# Editing a minibinder against a bacterial sugar phosphatase

The starting design is a 68-residue minibinder with no well-defined seat on its target, 3-deoxy-D-manno-octulosonate 8-phosphate phosphatase from bacteria. All structures and binding effects described here are computed, not measured.

Target sequence: MFATDVDGVLTDAGMYYSESGDEWKKFNTHDGMGIKLLQKAGILTAIITQESTKIVMRRAQKLTIPEVHQGVYDKLAVLKELIARHGLSMDQVAYIGDDVNDLQALGAVGFSAAPADGMPPVLKTVRYVCKKKGGEGAVREVADLILAARQPR

Starting binder: QRERARLEEELERIRARHLLFEIGFRPTPGNSYRYRGVDLNELEATSSPAEVRRFFDNAEAELERALQ

Backbone model:
Amino acid sequence: MFATDVDGVLTDAGMYYSESGDEWKKFNTHDGMGIKLLQKAGILTAIITQESTKIVMRRAQKLTIPEVHQGVYDKLAVLKELIARHGLSMDQVAYIGDDVNDLQALGAVGFSAAPADGMPPVLKTVRYVCKKKGGEGAVREVADLILAARQPR
Amino acid sequence: QRERARLEEELERIRARHLLFEIGFRPTPGNSYRYRGVDLNELEATSSPAEVRRFFDNAEAELERALQ
Repeated sequence: MFATDVDGVLTDAGMYYSESGDEWKKFNTHDGMGIKLLQKAGILTAIITQESTKIVMRRAQKLTIPEVHQGVYDKLAVLKELIARHGLSMDQVAYIGDDVNDLQALGAVGFSAAPADGMPPVLKTVRYVCKKKGGEGAVREVADLILAARQPR
Repeated sequence: QRERARLEEELERIRARHLLFEIGFRPTPGNSYRYRGVDLNELEATSSPAEVRRFFDNAEAELERALQ
């Protein structure tokens, strides 16, 4: 399973607000392709995020992400439920996160990763620090590593 | 040429698989990679960590020599 946070991972942690009450997020097309390639290889993909927005749902629907969990404070509890339902163990989970609300989940998974610009406590904890930043291909970088290790040419 | 590009791709794949082994990420069973007739999913499941690491080290050294 490949699970990802949104803000600071799929995005650059920039928050765009308007005076009319609109919110915007910028996603990276290379990350989107990475997620599609993981799915083509038969890997379950998931979003687990503390915020709850229609923006995230729209992105997940466009990418056909089967597991979308918004408004999540206890990300480890959601991960435990997900792996139990899908017959997986934690060493079959890759999780990419960037901030302290990811630490419990990152500590439990087999493949813990963070974008290059992740927060210092996260960078010290994860098994893999990306060369790419959040929203700038960090998700694609992790996806490519998983795919390179699995598919013969 | 074509042989060099193939060897370079194979080395990248072996290095990626070796890295994920050292991290402790267990791949799902569906996409086994074979190197010189050895199924790497089966190797990792049936061999000691030291034996698996030695296999990767030997494979990398062999491919690196072929690329010199």

Every edit is made to the binder, and each mutant is built on and compared with the current lead, initially the starting design.

## p.Glu9Asp, p.Leu20Gln and p.Glu22Ile

For these three edits together, the predicted effect on target binding is unfavorable. All lie in helix 1, where they shorten an acid, make a hydrophobic side chain polar and make a charged one hydrophobic. Neither design docks convincingly, so contacts cannot explain the decline.

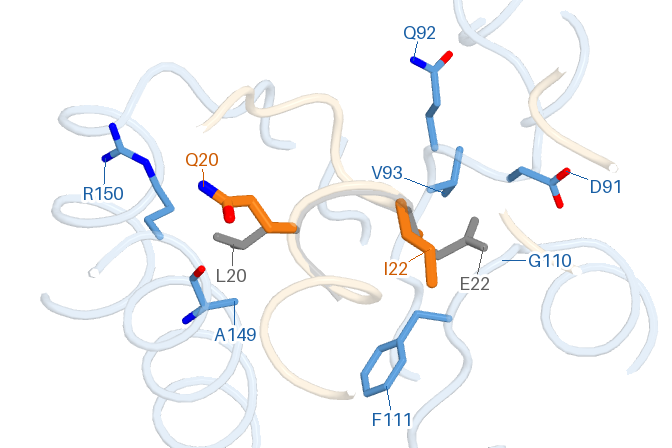
Edits p.Leu20Gln and p.Glu22Ile, with the old binder laid onto the new pose, showing old side chains in gray, new ones in orange and target residues, including Phe111 and Ala149, in blue. Each close-up shows one of several predicted models, with close polar atoms joined by dashes; the text goes by what most predictions agree on, which may be fewer bonds.

## p.Asn31Trp

When introduced into this binder, p.Asn31Trp is predicted to improve binding. A defined pose emerges, with the new loop tryptophan resting against target Ile43, Ile146 and Arg150. Its broad indole ring plausibly provides an anchor by covering the isoleucines and the arginine's aliphatic stem. This mutant becomes the current lead.

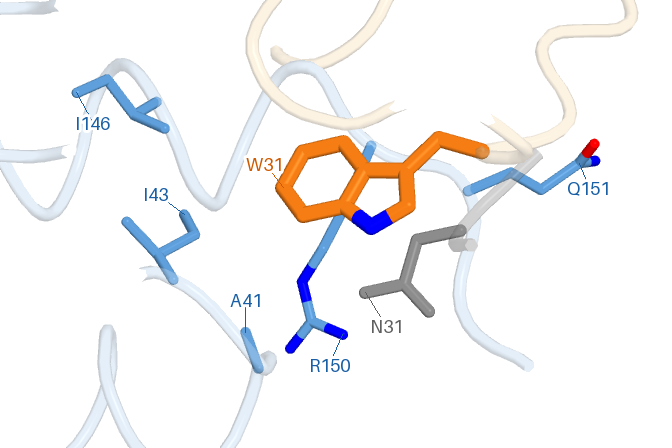
Edit p.Asn31Trp with target Ile43, Ile146 and Arg150.

## p.Ile23Leu and p.Pro27Phe

With p.Ile23Leu and p.Pro27Phe, the binder likely ranks alongside the current lead. In helix 1, Leu23 keeps isoleucine's contacts with target Phe111 and Arg127, reaches Tyr128 and adds a backbone hydrogen bond to Arg127. In the loop, Pro27 only grazes target Gln92, whereas Phe27 lies against Ala149.

However, binder Leu19, Leu20 and Phe25 lose touch with target Tyr128, Ala149 and Ile146, respectively. Gains and losses appear to cancel, and the pair is not adopted.

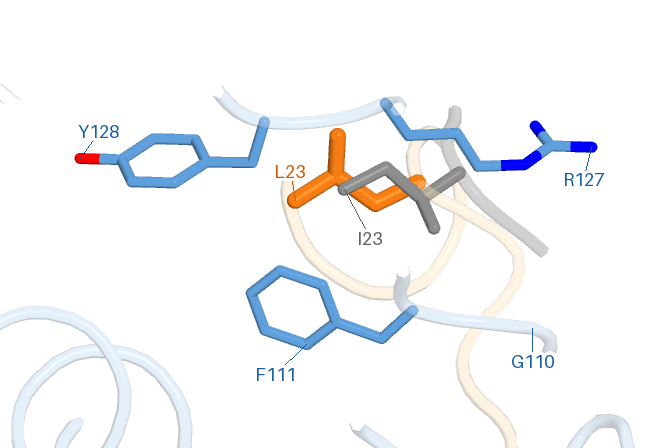
Edit p.Ile23Leu with target Phe111, Arg127 and Tyr128.

## p.Leu20Met

In predicted binding, the p.Leu20Met mutant is essentially unchanged. Leu20 in helix 1 meets target Phe111 and Ala149; the flexible methionine keeps Phe111 but trades Ala149 for Leu145 and Ile146. Binder Leu19 meanwhile loses target Leu145. Hydrophobic contact seems merely redistributed, and Leu20 stays.

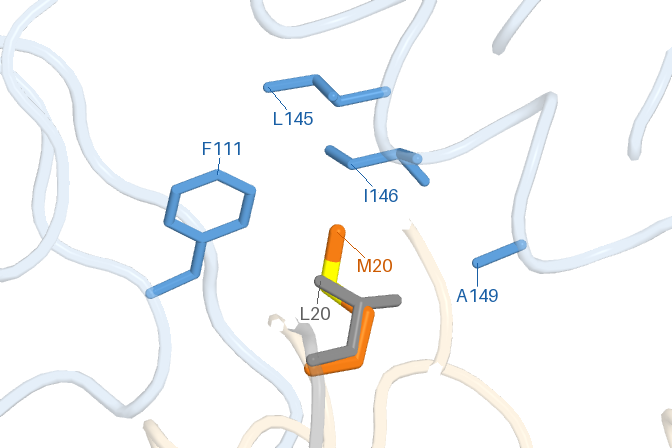
Edit p.Leu20Met with target Phe111, Leu145, Ile146 and Ala149.

## p.Arg17Ile, p.Ile23Asn and p.Trp31Met

Were the binder to take on these three edits, the expected result would be a large loss of binding. The pose becomes uncertain. Arg17 in helix 1 only brushes target Ala149 in the current lead, but Ile23 and Trp31 both make nonpolar contacts. Making one polar and stripping the ring from the other may remove two supports at once.

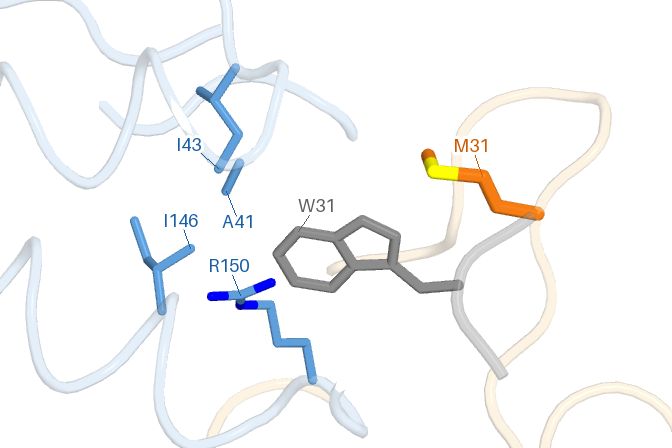
Edit p.Trp31Met, laid onto the earlier design's pose, with target Ile43, Ile146 and Arg150.

## p.Ile23Leu

For p.Ile23Leu alone, the predicted effect on target binding is strongly unfavorable. Isoleucine sits against target Phe111 and Arg127, yet its isomer leaves the binder without a reliable pose. The contacts do not explain why. Since the same edit is tolerated alongside Phe27, its effect evidently depends on the loop.

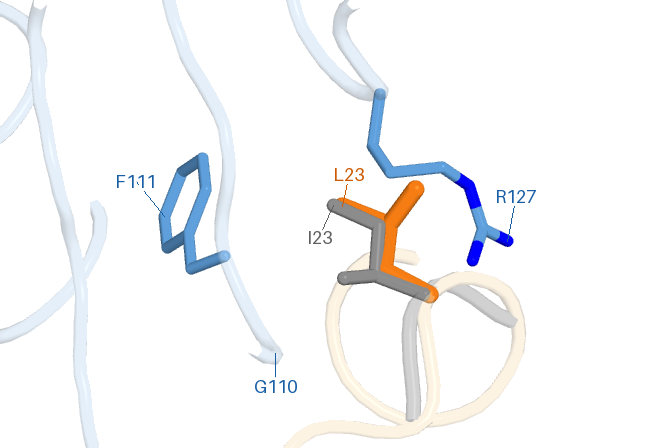
Edit p.Ile23Leu, laid onto the earlier design's pose, with target Phe111 and Arg127.

## p.Leu20Met and p.Ile23Leu

Introduced together, p.Leu20Met and p.Ile23Leu are predicted to impair binding severely. Both original helix residues touch target Phe111, and neither replacement can be placed with confidence. The result resembles that of Leu23 alone, so Met20 does not compensate as Phe27 does.

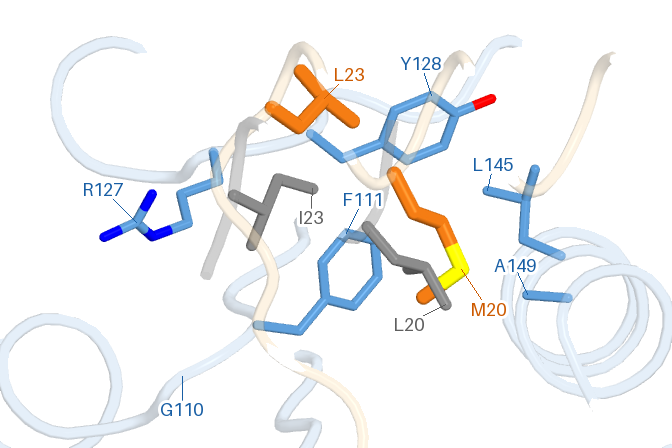
Edits p.Ile23Leu and p.Leu20Met with target Phe111, Arg127, Leu145 and Ala149.

## p.Trp31Gln, p.Ser32Thr and p.Ser47Ala

With these three loop edits, the binder likely ranks below the current lead. Its pose is again unresolved. Ser32 only skims target Gln151 and Ser47 has no lasting partner, so the likeliest cause is losing the indole against target Ile43, Ile146 and Arg150, although no edit is isolated here.

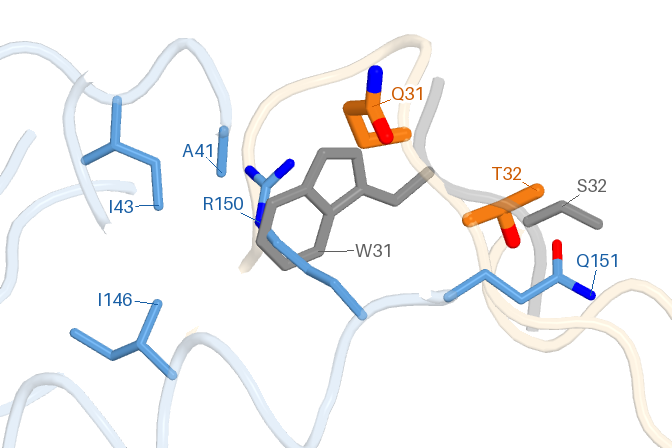
Edits p.Trp31Gln and p.Ser32Thr with target Ile43, Ile146, Arg150 and Gln151.

## p.Leu20Phe and p.Gly24Phe

In predicted binding, the mutant carrying p.Leu20Phe and p.Gly24Phe is greatly impaired. No dependable pose remains. Leu20 already fits against target Phe111 and Ala149, while loop Gly24 lies at the edge of Asp91. Rigid rings may crowd these sites, or the turn after helix 1 may need glycine's backbone freedom.

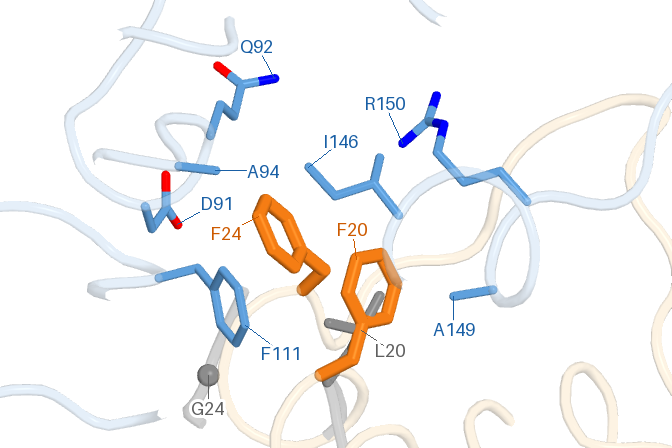
Edits p.Leu20Phe and p.Gly24Phe with target Asp91, Phe111 and Ala149.

## p.Ile23Leu, p.Pro27Phe and p.Trp31Asn

Were the binder to take on these three edits, the expected result would be a large improvement in binding. Leu23 adds target Tyr128 to Phe111 and Arg127. Phe27 replaces proline's faint touch on target Gln92 with contacts to Ile146, Ala149 and Arg150. The restored Asn31 gives up the isoleucines but lies against target Arg150 and hydrogen-bonds to it. Binder Leu20 gains target Leu145 and Ile146, while binder Leu19 loses Tyr128 and Leu145.

This mutant differs from the earlier Leu23/Phe27 mutant only at position 31, so asparagine is favored over tryptophan in this setting. Phe27 and Trp31 probably compete for the surface around target Ile146 and Arg150. All three edits pass into the current lead.

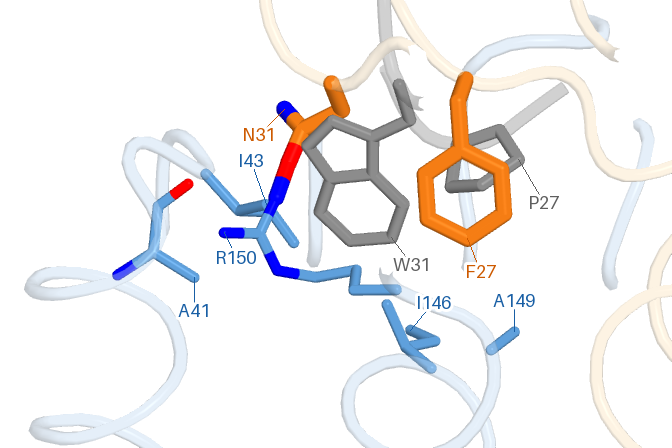
Edits p.Trp31Asn and p.Pro27Phe with target Ile43, Ile146, Ala149 and Arg150.

## p.Leu23Ser

For p.Leu23Ser, the predicted effect on target binding is unfavorable. Serine still touches target Phe111 and Arg127 and hydrogen-bonds to the backbone of Gly110, but loses Tyr128. Binder Arg13, Arg17 and Leu19 pick up contacts, while Leu20, Phe27 and Tyr33 lose target Ala149, Ile146 and Arg150, respectively. The new polar bonds apparently cannot repay the lost nonpolar burial, and Leu23 stays.

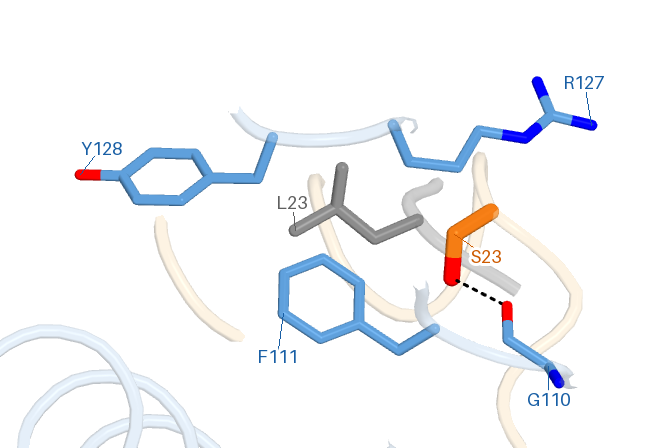
Edit p.Leu23Ser with target Gly110, Phe111, Arg127 and Tyr128.

## p.Leu19Ile and p.Arg26Tyr

Introduced together, p.Leu19Ile and p.Arg26Tyr are predicted to impair binding sharply. The docking becomes indeterminate. Leu19 in helix 1 has only marginal contact with target Leu145, whereas loop Arg26 lies against target Asp91 and shares a backbone hydrogen bond with it. Tyrosine removes a positive charge beside that acid, though a β-branched residue might also disturb the helix.

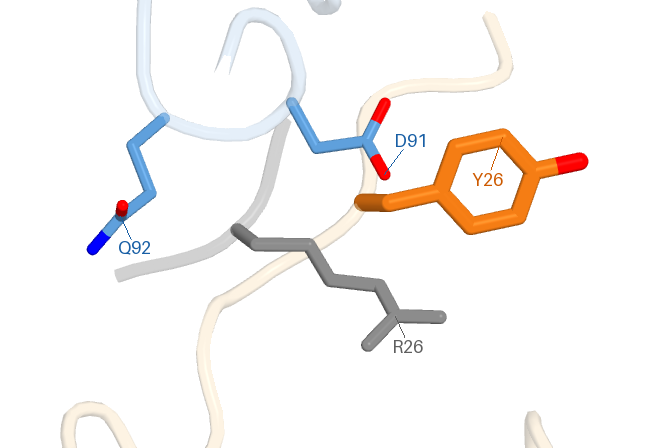
Edit p.Arg26Tyr with target Asp91 and Gln92.

## p.Leu20Met and p.Thr28Gly

With p.Leu20Met and p.Thr28Gly, the binder likely ranks above the current lead. Methionine meets the same target residues as leucine: Phe111, Leu145, Ile146 and Ala149. Loop Thr28 grazes target Leu88 and Gln92, and glycine only the latter. These contacts hardly explain the gain; a closer fit or a more relaxed loop is possible. Both edits are carried forward.

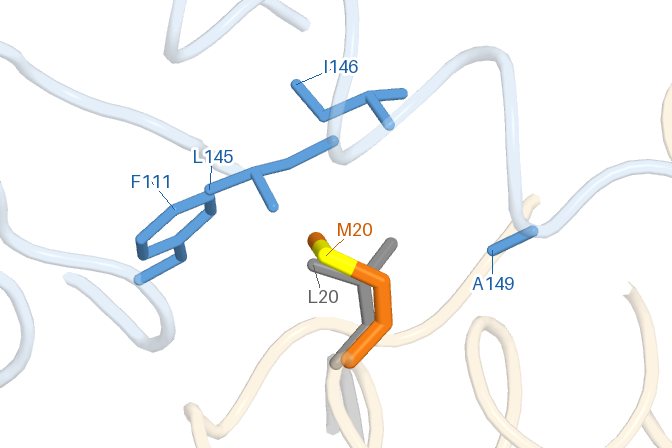
Edit p.Leu20Met with target Phe111, Leu145, Ile146 and Ala149.

## p.Arg13Lys, p.Leu23Glu and p.Gly24Glu

In predicted binding, this triple mutant is severely impaired. It has no settled pose. In the current lead, Arg13 in helix 1 touches target Pro152, Leu23 covers Phe111, Arg127 and Tyr128, and Gly24 passes close to Asp91 and Phe111. Lysine preserves the charge at 13, so suspicion falls on the glutamates, which could be costly to bury beside aromatic rings and another acid.

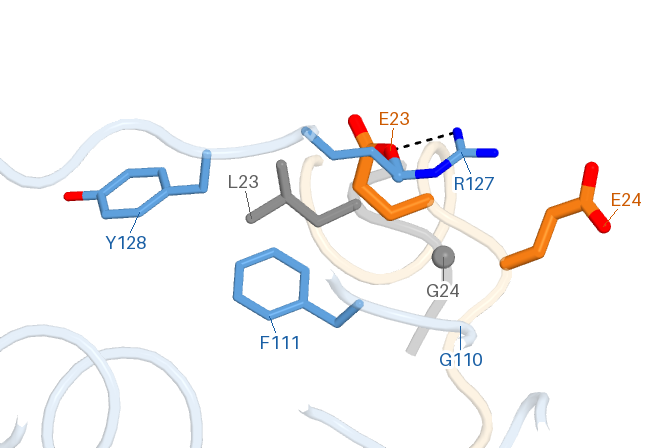
Edits p.Leu23Glu and p.Gly24Glu with target Phe111, Arg127 and Tyr128.

## p.Arg26Asp

Were the binder to take on p.Arg26Asp, the expected result would be a large loss of binding. Arginine's side-chain contact and backbone bond with target Asp91 give way to an undefined pose. Aspartate could in principle make the same backbone bond, so the side chain seems to matter: charge attraction probably becomes repulsion. The tyrosine mutant's decline is also consistent with a need for positive charge.

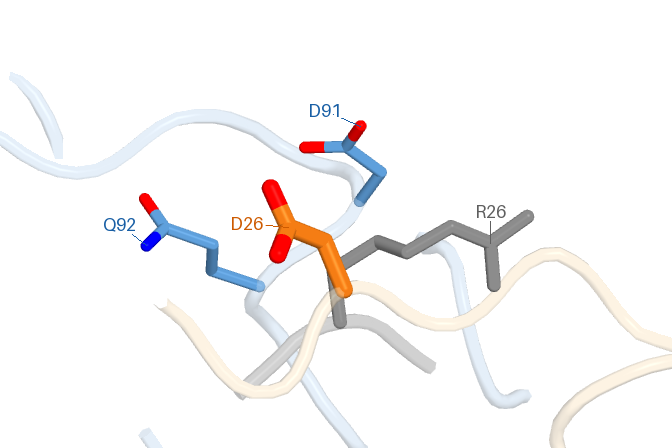
Edit p.Arg26Asp with target Asp91 and Gln92.

## p.Arg17Ser, p.Leu23Gln and p.Asn31Ala

For these three edits together, the predicted effect on target binding is strongly unfavorable. Ser17 keeps only a trace of arginine's contact with target Ala149. Gln23 retains target Phe111 and Arg127, with a backbone bond to the latter, but loses Tyr128. Ala31 forfeits hydrogen bonds to target Arg150 and the Ala41 backbone, forming a backbone bond with Gln151 instead.

Binder Arg13 gains target Ala148, but Met20 loses Leu145 and Tyr33 loses Arg150 and Gln151. The damage appears spread across the interface.

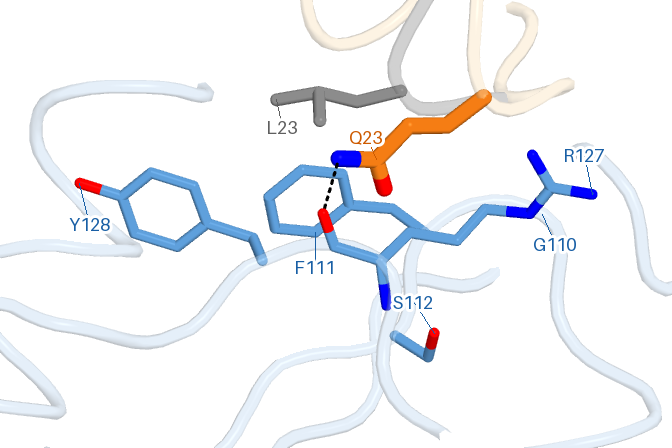
Edit p.Leu23Gln with target Phe111, Arg127 and Tyr128.

## p.Phe25Tyr and p.Asn58Asp

When introduced into this binder, p.Phe25Tyr and p.Asn58Asp are predicted to improve binding. Loop Tyr25 lies against target Gln92, Val93, Ala94 and Phe111, just as phenylalanine does. Position 58, in helix 3, has no persistent target contact with either residue. The contacts therefore leave the gain unexplained, and neither edit can claim it alone. Both join the current lead.

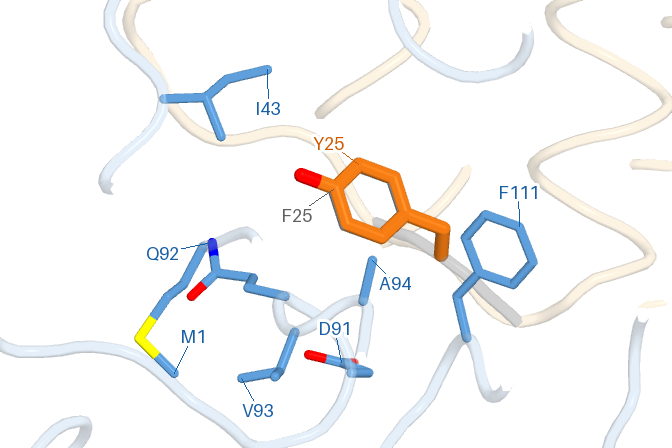
Edit p.Phe25Tyr with target Gln92, Val93, Ala94 and Phe111.

## p.Ala16Asp, p.Tyr25Leu and p.Arg34Thr

With these three edits, the binder likely ranks far below the current lead. Ala16 in helix 1 nestles against target Ala148 and Ala149; aspartate keeps only Ala148 and brings charge to a nonpolar spot. Leu25 retains tyrosine's partners and adds target Ile146, but lacks the flat ring. Thr34 loses loop Arg34's backbone bond to target Gln151.

Binder Arg13 also leaves target Pro152, and Asn31's hydrogen bond and Tyr33's contact with target Arg150 disappear. The grip on the target's C-terminal end seems to loosen, and the edits are dropped.

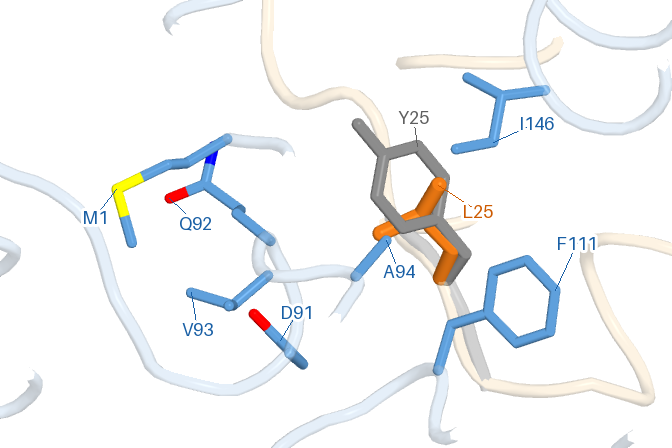
Edit p.Tyr25Leu with target Gln92, Val93, Ala94, Phe111 and Ile146.

## The resulting design and the target's preferences

The best design overall carries p.Leu20Met, p.Ile23Leu, p.Phe25Tyr, p.Pro27Phe, p.Thr28Gly and p.Asn58Asp. It is predicted to bind far better than the start, with a confidently modelled interface.

Final binder: QRERARLEEELERIRARHLMFELGYRFGPGNSYRYRGVDLNELEATSSPAEVRRFFDDAEAELERALQ

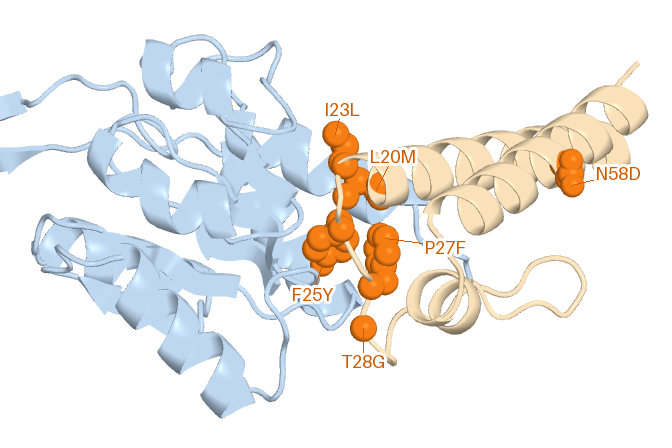
The final complex, with the target pale blue, the binder pale orange and side chains that differ from the start as orange spheres.

The predictions favor a hydrophobic core supplied by helix 1 and the following loop. Binder Met20 covers target Phe111, Leu145, Ile146 and Ala149, and Leu23 spans Phe111, Arg127 and Tyr128. Aromatic rings suit position 25, against target Gln92 through Ala94 and Phe111, and position 27, against Ile146 and Ala149. Leu23 is favored in company with Phe27, and that pair does better with asparagine than tryptophan at 31.

Around this core, the models favor a positive Arg26, which forms a salt bridge and a backbone bond with target Asp91, and a compact, polar Asn31 bonding to Arg150 and the Ala41 backbone. Binder Arg13, Ala16, Arg17, Tyr33 and Arg34 line the target from Ala148 to Pro152.

The clearest predicted liabilities are an acid at binder position 26, serine at 23, and Leu23 in the Pro27/Trp31 background. Evidence from combined edits also cautions against other polar residues at 23, an acid at 16, a ring at 20 and replacing Gly24 with anything bulky.